# Mutations in a nanobody against a DUF6894 protein

The target was a DUF6894 domain-containing protein from the Rhizobium/Agrobacterium group. Its site combined one face of a helix, neighbouring strands and their connecting loops, with hydrophobic side chains lying among acidic ones.

Target sequence: MPRYYFHVRDAEGLSVDFEGADFASDERACDEAKQAAKEMLAERILRDELLDGTMFEVFKSAGVLVAKIPLMSVMRFKLSISQRFDGRE

Starting nanobody (VHH) sequence: EVQLLESGGGLVQPGGSLRLSCAASGFSIRFHDTSWVRQAPGKGPEWVSGIGGFFGSTYYADSVKGRFTISRDNSKNTLYLQMNSLRAEDTAVYYCAKIVISDEDDLPKEYRGQGTLVTVSS

Folding the sequences together gives this model.
Amino acid sequence: MPRYYFHVRDAEGLSVDFEGADFASDERACDEAKQAAKEMLAERILRDELLDGTMFEVFKSAGVLVAKIPLMSVMRFKLSISQRFDGRE
Amino acid sequence: EVQLLESGGGLVQPGGSLRLSCAASGFSIRFHDTSWVRQAPGKGPEWVSGIGGFFGSTYYADSVKGRFTISRDNSKNTLYLQMNSLRAEDTAVYYCAKIVISDEDDLPKEYRGQGTLVTVSS
Repeated sequence: MPRYYFHVRDAEGLSVDFEGADFASDERACDEAKQAAKEMLAERILRDELLDGTMFEVFKSAGVLVAKIPLMSVMRFKLSISQRFDGRE
Repeated sequence: EVQLLESGGGLVQPGGSLRLSCAASGFSIRFHDTSWVRQAPGKGPEWVSGIGGFFGSTYYADSVKGRFTISRDNSKNTLYLQMNSLRAEDTAVYYCAKIVISDEDDLPKEYRGQGTLVTVSS
């Protein structure tokens, strides 16, 4: 099975995952990273922390980029915005 | 601004136990590789233990295997080192550490705290 690495990029730079893990496919590795992104996002929300541009960068062996997954990209929601319909905003 | 703050050091008898803590801020400890490094008086730094961020696998230097346990509490953003069966040769300043690859020059940059002193003496 290919080995995948789950690096984290933020304003400080790239935190390298030196361990990695074996996954059957790119899809399975990306699913794992999406779950991790959901975990990190949830932790920041519970701590009332600022959400930023932090992302996971999934690499395959030999440094092949598989995906970039920003934390915000794993949210799915529809905002209901109350507006005054007289044109004020 | 990455900050690491070690605590829990002290004077302990041989065979005793201590638990070190490392409070982290500026990054999520859950997803970043972190480690404990120690430096005995007059010696260079020695890697002691590490925990993988993403998968949480734990790693130990041979000199501490079976006696030390690295762990973390993600809800407190804190890394721990449980030290049991302490020996005189474990006397050192203990640091927690995080390494990133800088976007500016692609070179490693290490973050560590001020350290916490562990003295094992009768």

All structures and outcomes here were computed, so they describe the quality of a predicted interface and rest on no experiment. Numbering is sequential along each chain, not by an antibody scheme. Each mutant was made from the best nanobody so far, called the baseline, and compared with it.

## F31T + F55Y

F31T + F55Y was a poorer predicted binder than the starting design. In CDR1, F31 had rested against target A36, E39, M40 and F56, while F55 in CDR2 had covered target F6, G20, A21 and F23. The mutant could not be placed reliably, so the cost of the smaller threonine could not be separated from that of the tyrosine hydroxyl.

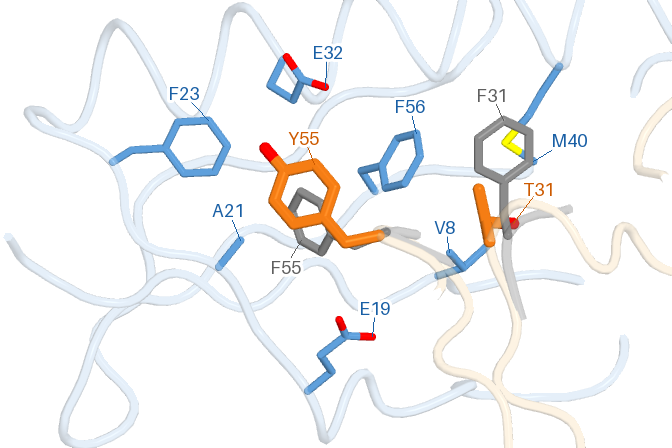
F31T and F55Y near target V8, A21, F23, M40 and F56, with old side chains gray, new ones orange and target residues blue. These views use one predicted model apiece and draw its polar contacts as dashes; the text follows the consensus of the predictions, so the two can differ.

## D33S + D103E

D33S + D103E scored level with the baseline and was not kept. Serine removed a CDR1 negative charge near target D17 and formed hydrogen bonds with target S15 and V16. In CDR3, glutamate preserved the salt bridge to target R9. The apparent relief of repulsion brought no net gain.

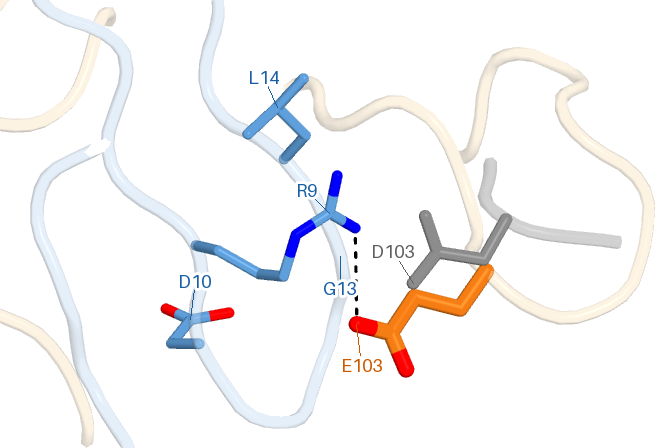
D103E beside target R9, D10, G13 and L14.

## D33L + F54Y

D33L + F54Y ranked far worse. Binder D33 had lain near target D17, and F54 of CDR2 among target F6, E32, A33, A36 and F56. No dependable pose emerged. Leucine may have suited its polar surroundings badly, or the new hydroxyl its largely nonpolar ones.

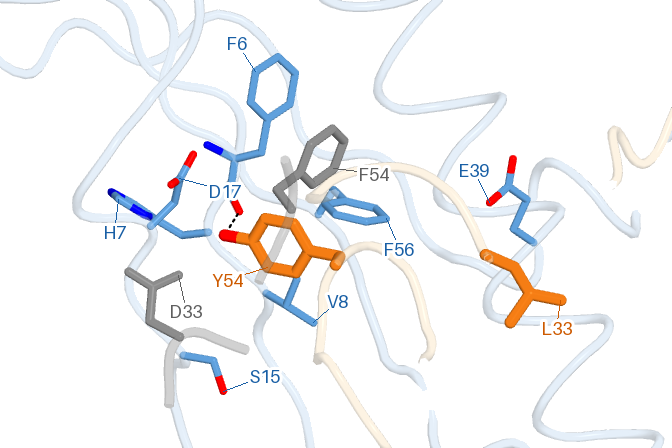
D33L and F54Y with target F6, S15, D17 and F56.

## Y59P + I99R

Y59P + I99R left the ranking essentially unchanged, and the baseline stood. Proline gave up the CDR2 tyrosine's hydrogen bond and packing with target E19, which suggested that these were dispensable. In CDR3, arginine only grazed target S15, as isoleucine had.

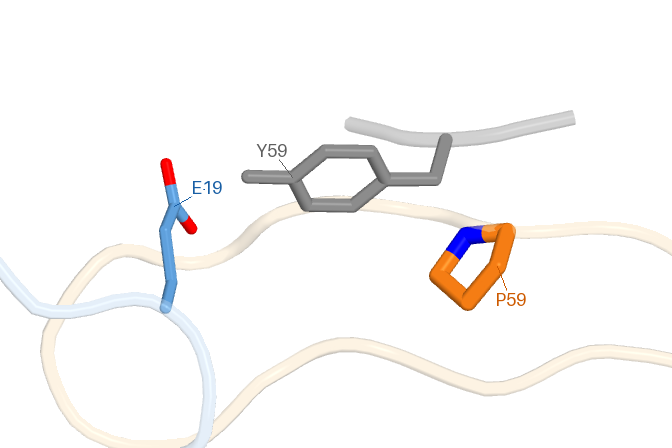
Y59P beside target E19.

## F55Y + I101L

F55Y + I101L ranked alongside the baseline and was set aside. Tyrosine lay against target E19 and A21, leaving F6, G20 and F23. In CDR3, leucine added contact with target V16 and retained the main-chain hydrogen bond to target L14, a bond that needs no particular side chain.

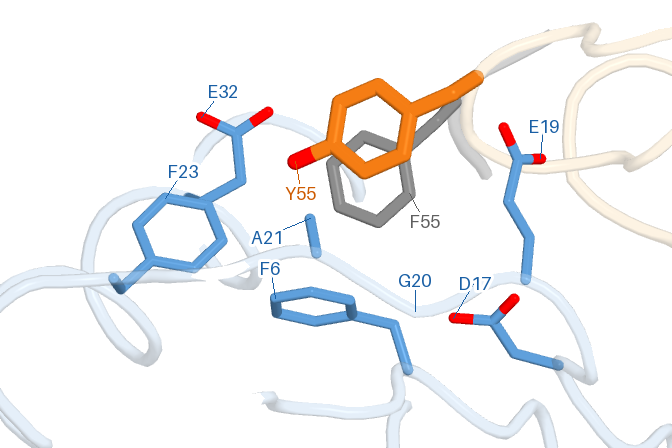
F55Y among target F6, E19, G20, A21 and F23.

## F31R + D33M

F31R + D33M was predicted to impair binding severely. It put a charge where F31 had met the target helix, and a longer, nonpolar chain near target D17. Either could have been disruptive, but there was no trustworthy pose to show how.

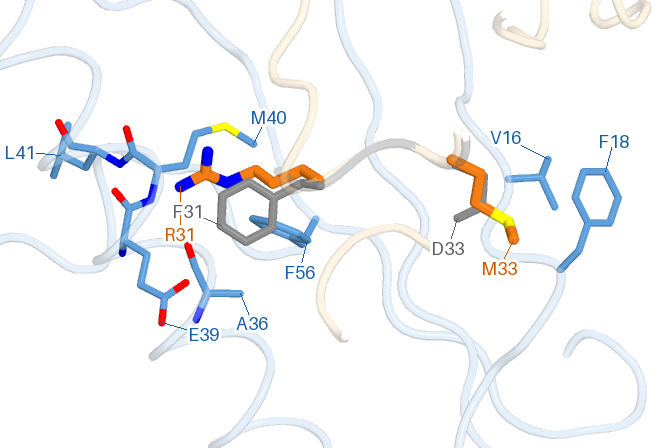
F31R and D33M, laid onto the baseline pose, near target F18, A36, E39, M40 and F56.

## D33R + V100P

D33R + V100P scored far below the baseline. Arginine might have been expected to pair with target D17, yet the mutant found no reliable placement. Binder V100 had only brushed target E12, L14 and S15, but proline could have distorted CDR3 next to its main-chain bond with target L14.

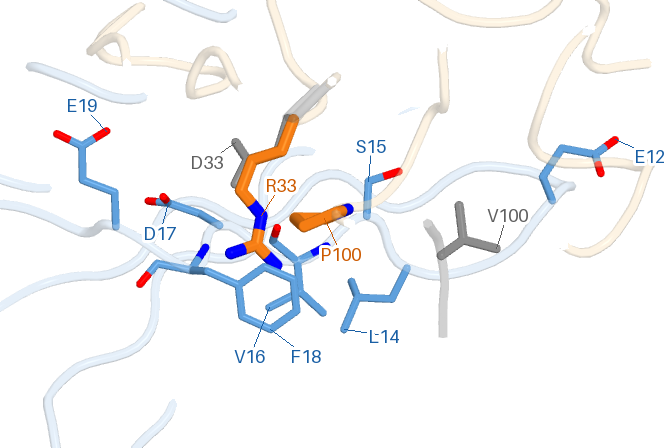
D33R and V100P, laid onto the baseline pose, near target E12, L14, S15 and D17.

## F54I + F55P

F54I + F55P was a comparable predicted binder and was not adopted. Isoleucine kept the ring's contacts with target F6, E32, A36 and F56, whereas proline reached only target A21. Binder S57 and Y59 lost their hydrogen bonds to target E19. Neither mutated position appeared to require an aromatic ring.

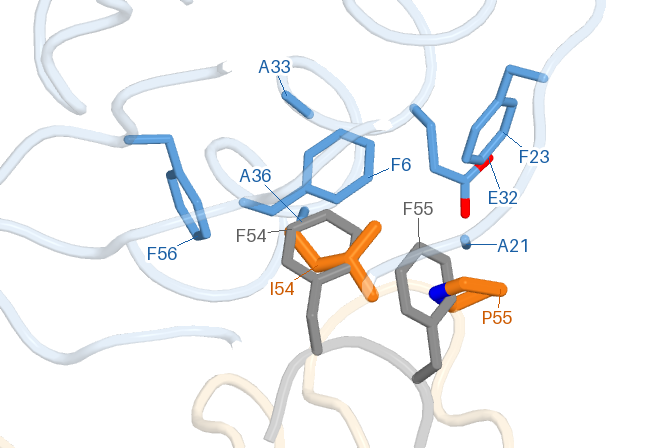
F54I and F55P with target F6, A21, F23, A36 and F56.

## F54I + F55H

F54I + F55H made no appreciable difference to the ranking, so the starting design remained the baseline. Isoleucine now touched only target F6. Histidine lay across target F6 and the loop from D17 to A21, hydrogen-bonding to D17, which perhaps offset the reduced hydrophobic packing.

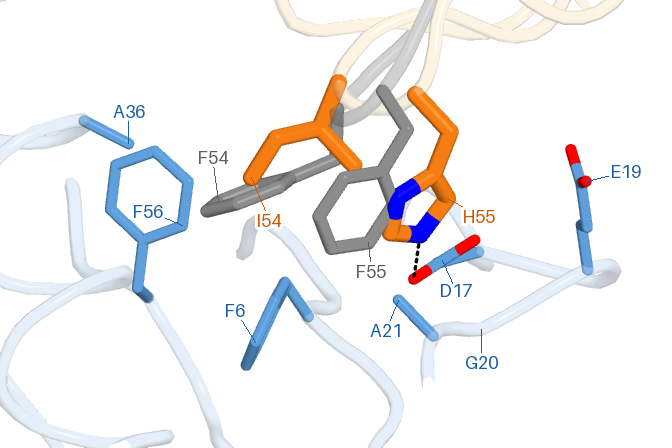
F54I and F55H with target F6, D17, E19, A21 and F56.

## F54I + S102K

With F54I + S102K the modelled interface improved, and this mutant became the baseline. In CDR3, S102 had lacked a steady partner, but lysine formed a salt bridge with target E12 and a hydrogen bond to its backbone. Isoleucine held on to target F6 and F56. Since the earlier F54I mutants had been neutral, the new charge pair was the likelier source of the gain, although it was not tested alone.

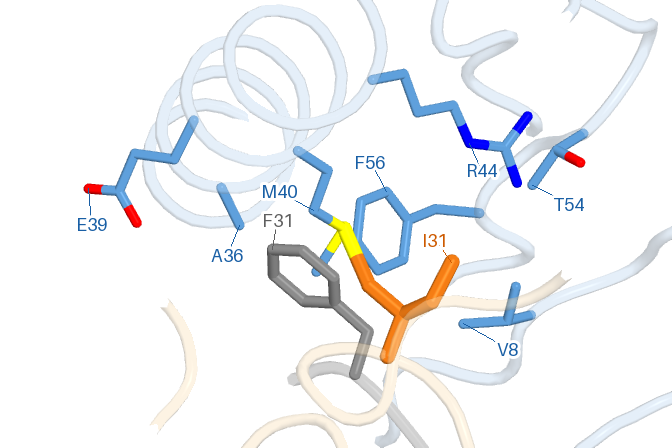
F31I, from the mutant described next, near target V8, A36, E39, M40 and F56.

## F31I + V100F

F31I + V100F, made from the starting design just before F54I + S102K, ranked worse than that starting design. It removed the ring that met the target helix and added bulk near target E12, L14 and S15. No convincing pose distinguished the two effects. Neither mutation was kept, and the next mutant was built on F54I + S102K.

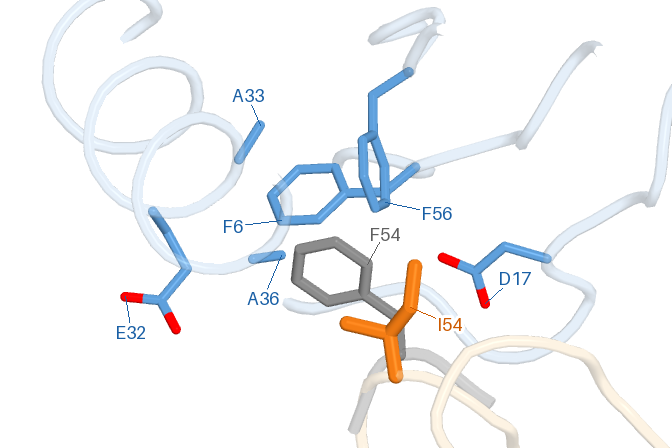
F54I, from F54I + S102K, among target F6, E32, A33, A36 and F56.

## H32Y + D103A

H32Y + D103A was a better predicted binder, and both mutations were carried forward. In CDR1, tyrosine gave up histidine's hydrogen bond to target S15 but kept the packing on V8 and S15 and extended it to M40. Alanine exchanged the salt bridge with target R9 for a main-chain hydrogen bond with target E12. Broader nonpolar contact and backbone pairing may together have outweighed the lost polar interactions.

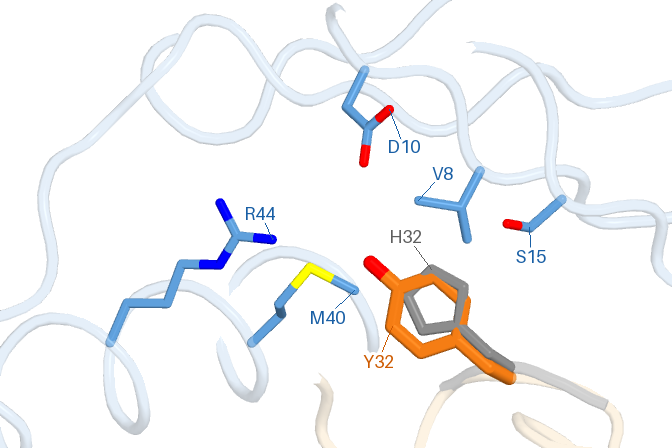
H32Y near target V8, D10, S15, M40 and R44.

## S28T + A103S

The modelled interface deteriorated sharply with S28T + A103S. In CDR1, threonine lost the serine's hydrogen bond to target E43 and merely skimmed R47. Serine at binder position 103 lost the backbone pairing with target E12. Two chemically modest changes thus removed bonds at separate parts of the site, plausibly explaining the fall.

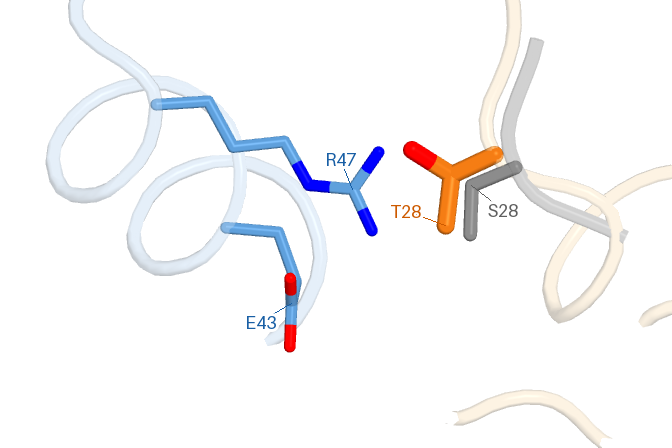
S28T beside target E43 and R47.

## Y32N + Y59R

Y32N + Y59R scored below the baseline. Asparagine restored a hydrogen bond to target S15 but surrendered the ring's packing on V8, S15 and M40. Arginine replaced a hydrogen bond to target E19 with a salt bridge. These polar gains apparently could not replace the aromatic surface at binder position 32.

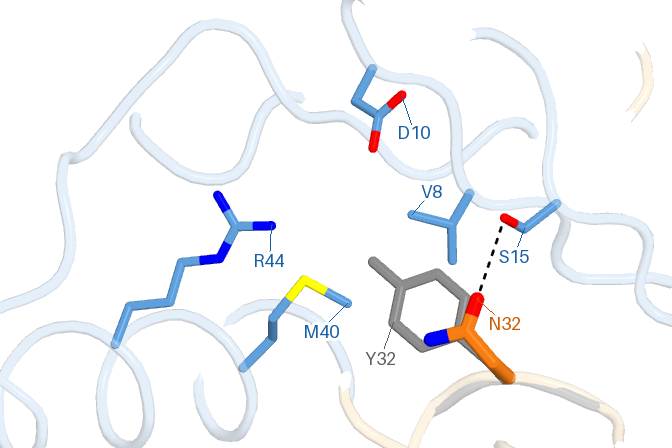
Y32N near target V8, S15 and M40.

## F31I + I99N

F31I + I99N was a far poorer predicted binder. Isoleucine kept contact with target M40 but traded E39 for V8, and asparagine lost a marginal contact with target S15. Because binder position 99 had tolerated arginine, loss of the F31 ring seemed the likelier cause.

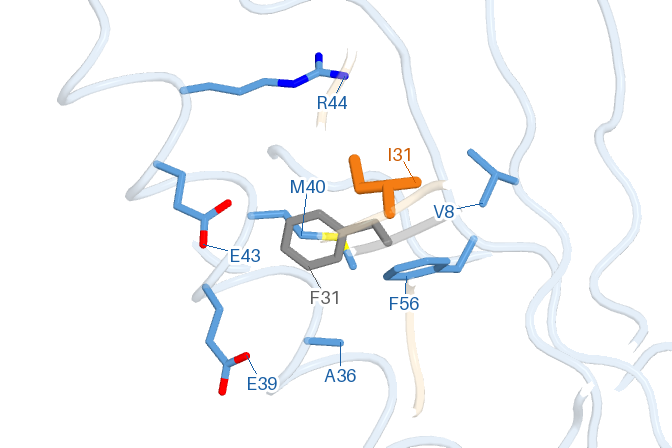
F31I among target V8, A36, E39 and M40.

## F31V + Y111M

F31V + Y111M ranked far below the baseline. Valine offered less surface to target E39 and M40, and methionine lacked the hydroxyl through which Y111 of CDR3 could bond to target E12. The complex was too uncertain for new contacts to be assigned.

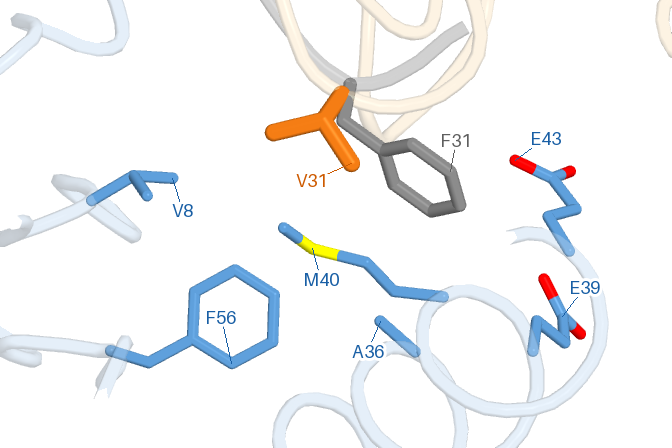
F31V near target A36, E39, M40 and F56.

## F31L + Y111R

F31L + Y111R was predicted to impair binding greatly. Leucine preserved hydrophobicity where F31 had met target E39 and M40, and arginine could in principle have paired with target E12. Even so, no reliable pose formed, hinting that shape mattered at one or both positions.

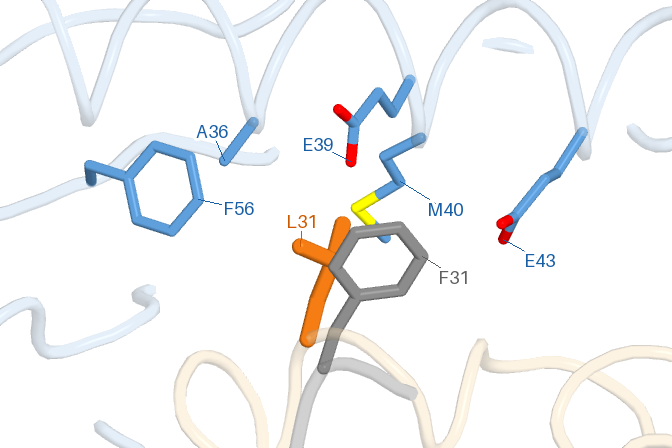
F31L near target A36, E39, M40 and E43.

## S28F + F31Y

S28F + F31Y scored far below the baseline. Phenylalanine spread over target E43, R44, R47 and E49 but lost the serine's hydrogen bond to E43. Tyrosine retained target E39 and M40, reached E43 and bonded to the M40 backbone. The added contacts did not explain the result, though covering charged residues with a nonpolar ring may have been costly.

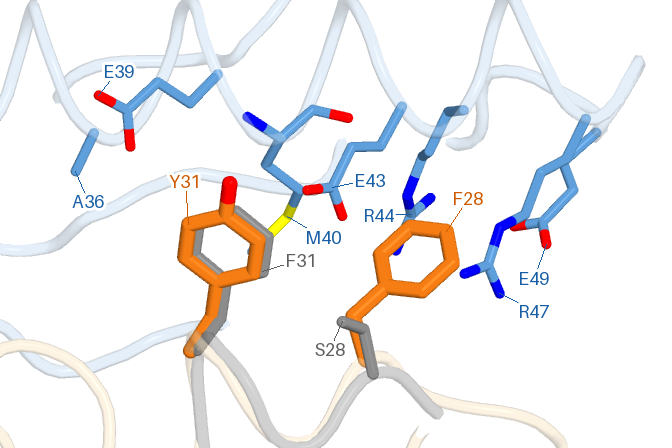
S28F and F31Y with target E39, M40, E43, R44, R47 and E49.

## F55T + S57T

F55T + S57T was predicted to improve binding and became the baseline. Despite its smaller size, T55 still met target F6, A21 and F23. Also in CDR2, T57 lightly touched target E19, G20 and A21, where serine had no steady contact in this comparison. Binder F31 regained target A36, and binder D33 settled against target D17 and F18. The pair may have let CDR1 sit more closely.

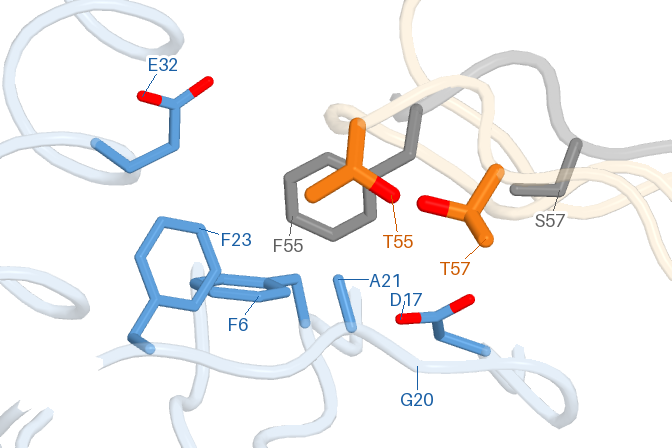
F55T and S57T with target F6, D17, G20, A21 and F23.

## H32Y + F54I + F55T + S57T + S102K + D103A

The best design combined these six mutations. It ranked far above the start, and its interface was predicted with confidence.

Final sequence: EVQLLESGGGLVQPGGSLRLSCAASGFSIRFYDTSWVRQAPGKGPEWVSGIGGITGTTYYADSVKGRFTISRDNSKNTLYLQMNSLRAEDTAVYYCAKIVIKAEDDLPKEYRGQGTLVTVSS

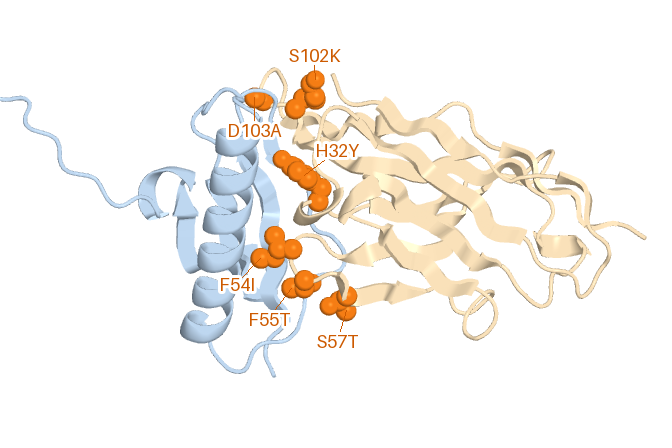
The whole final complex, with the target pale blue, the binder pale orange and side chains that differ from the start as orange spheres.

## What the predictions favored

Against the target helix, the predictions favored phenylalanine at binder position 31, meeting target A36, E39 and M40, and tyrosine at 32, spanning target V8, S15 and M40. Every mutant that replaced F31 ranked worse, although each carried a second mutation. Polar contacts flanked these rings, from binder S28 to target E43 and from binder R30 to target E39.

In CDR3, the favored arrangement paired the backbones of binder I99, I101 and A103 with target V16, L14 and E12. Target E12 also received a positive charge from binder K102 and a hydrogen bond from binder Y111. In CDR2, compact branched side chains at 54 and 55 sufficed for the hydrophobic patch around target F6, F23 and F56.

The changes to avoid, all inferred from paired mutations, were replacing binder S28, F31 or Y111, losing the ring at 32, putting serine at 103, and placing leucine, methionine or arginine at 33 or proline or phenylalanine at 100.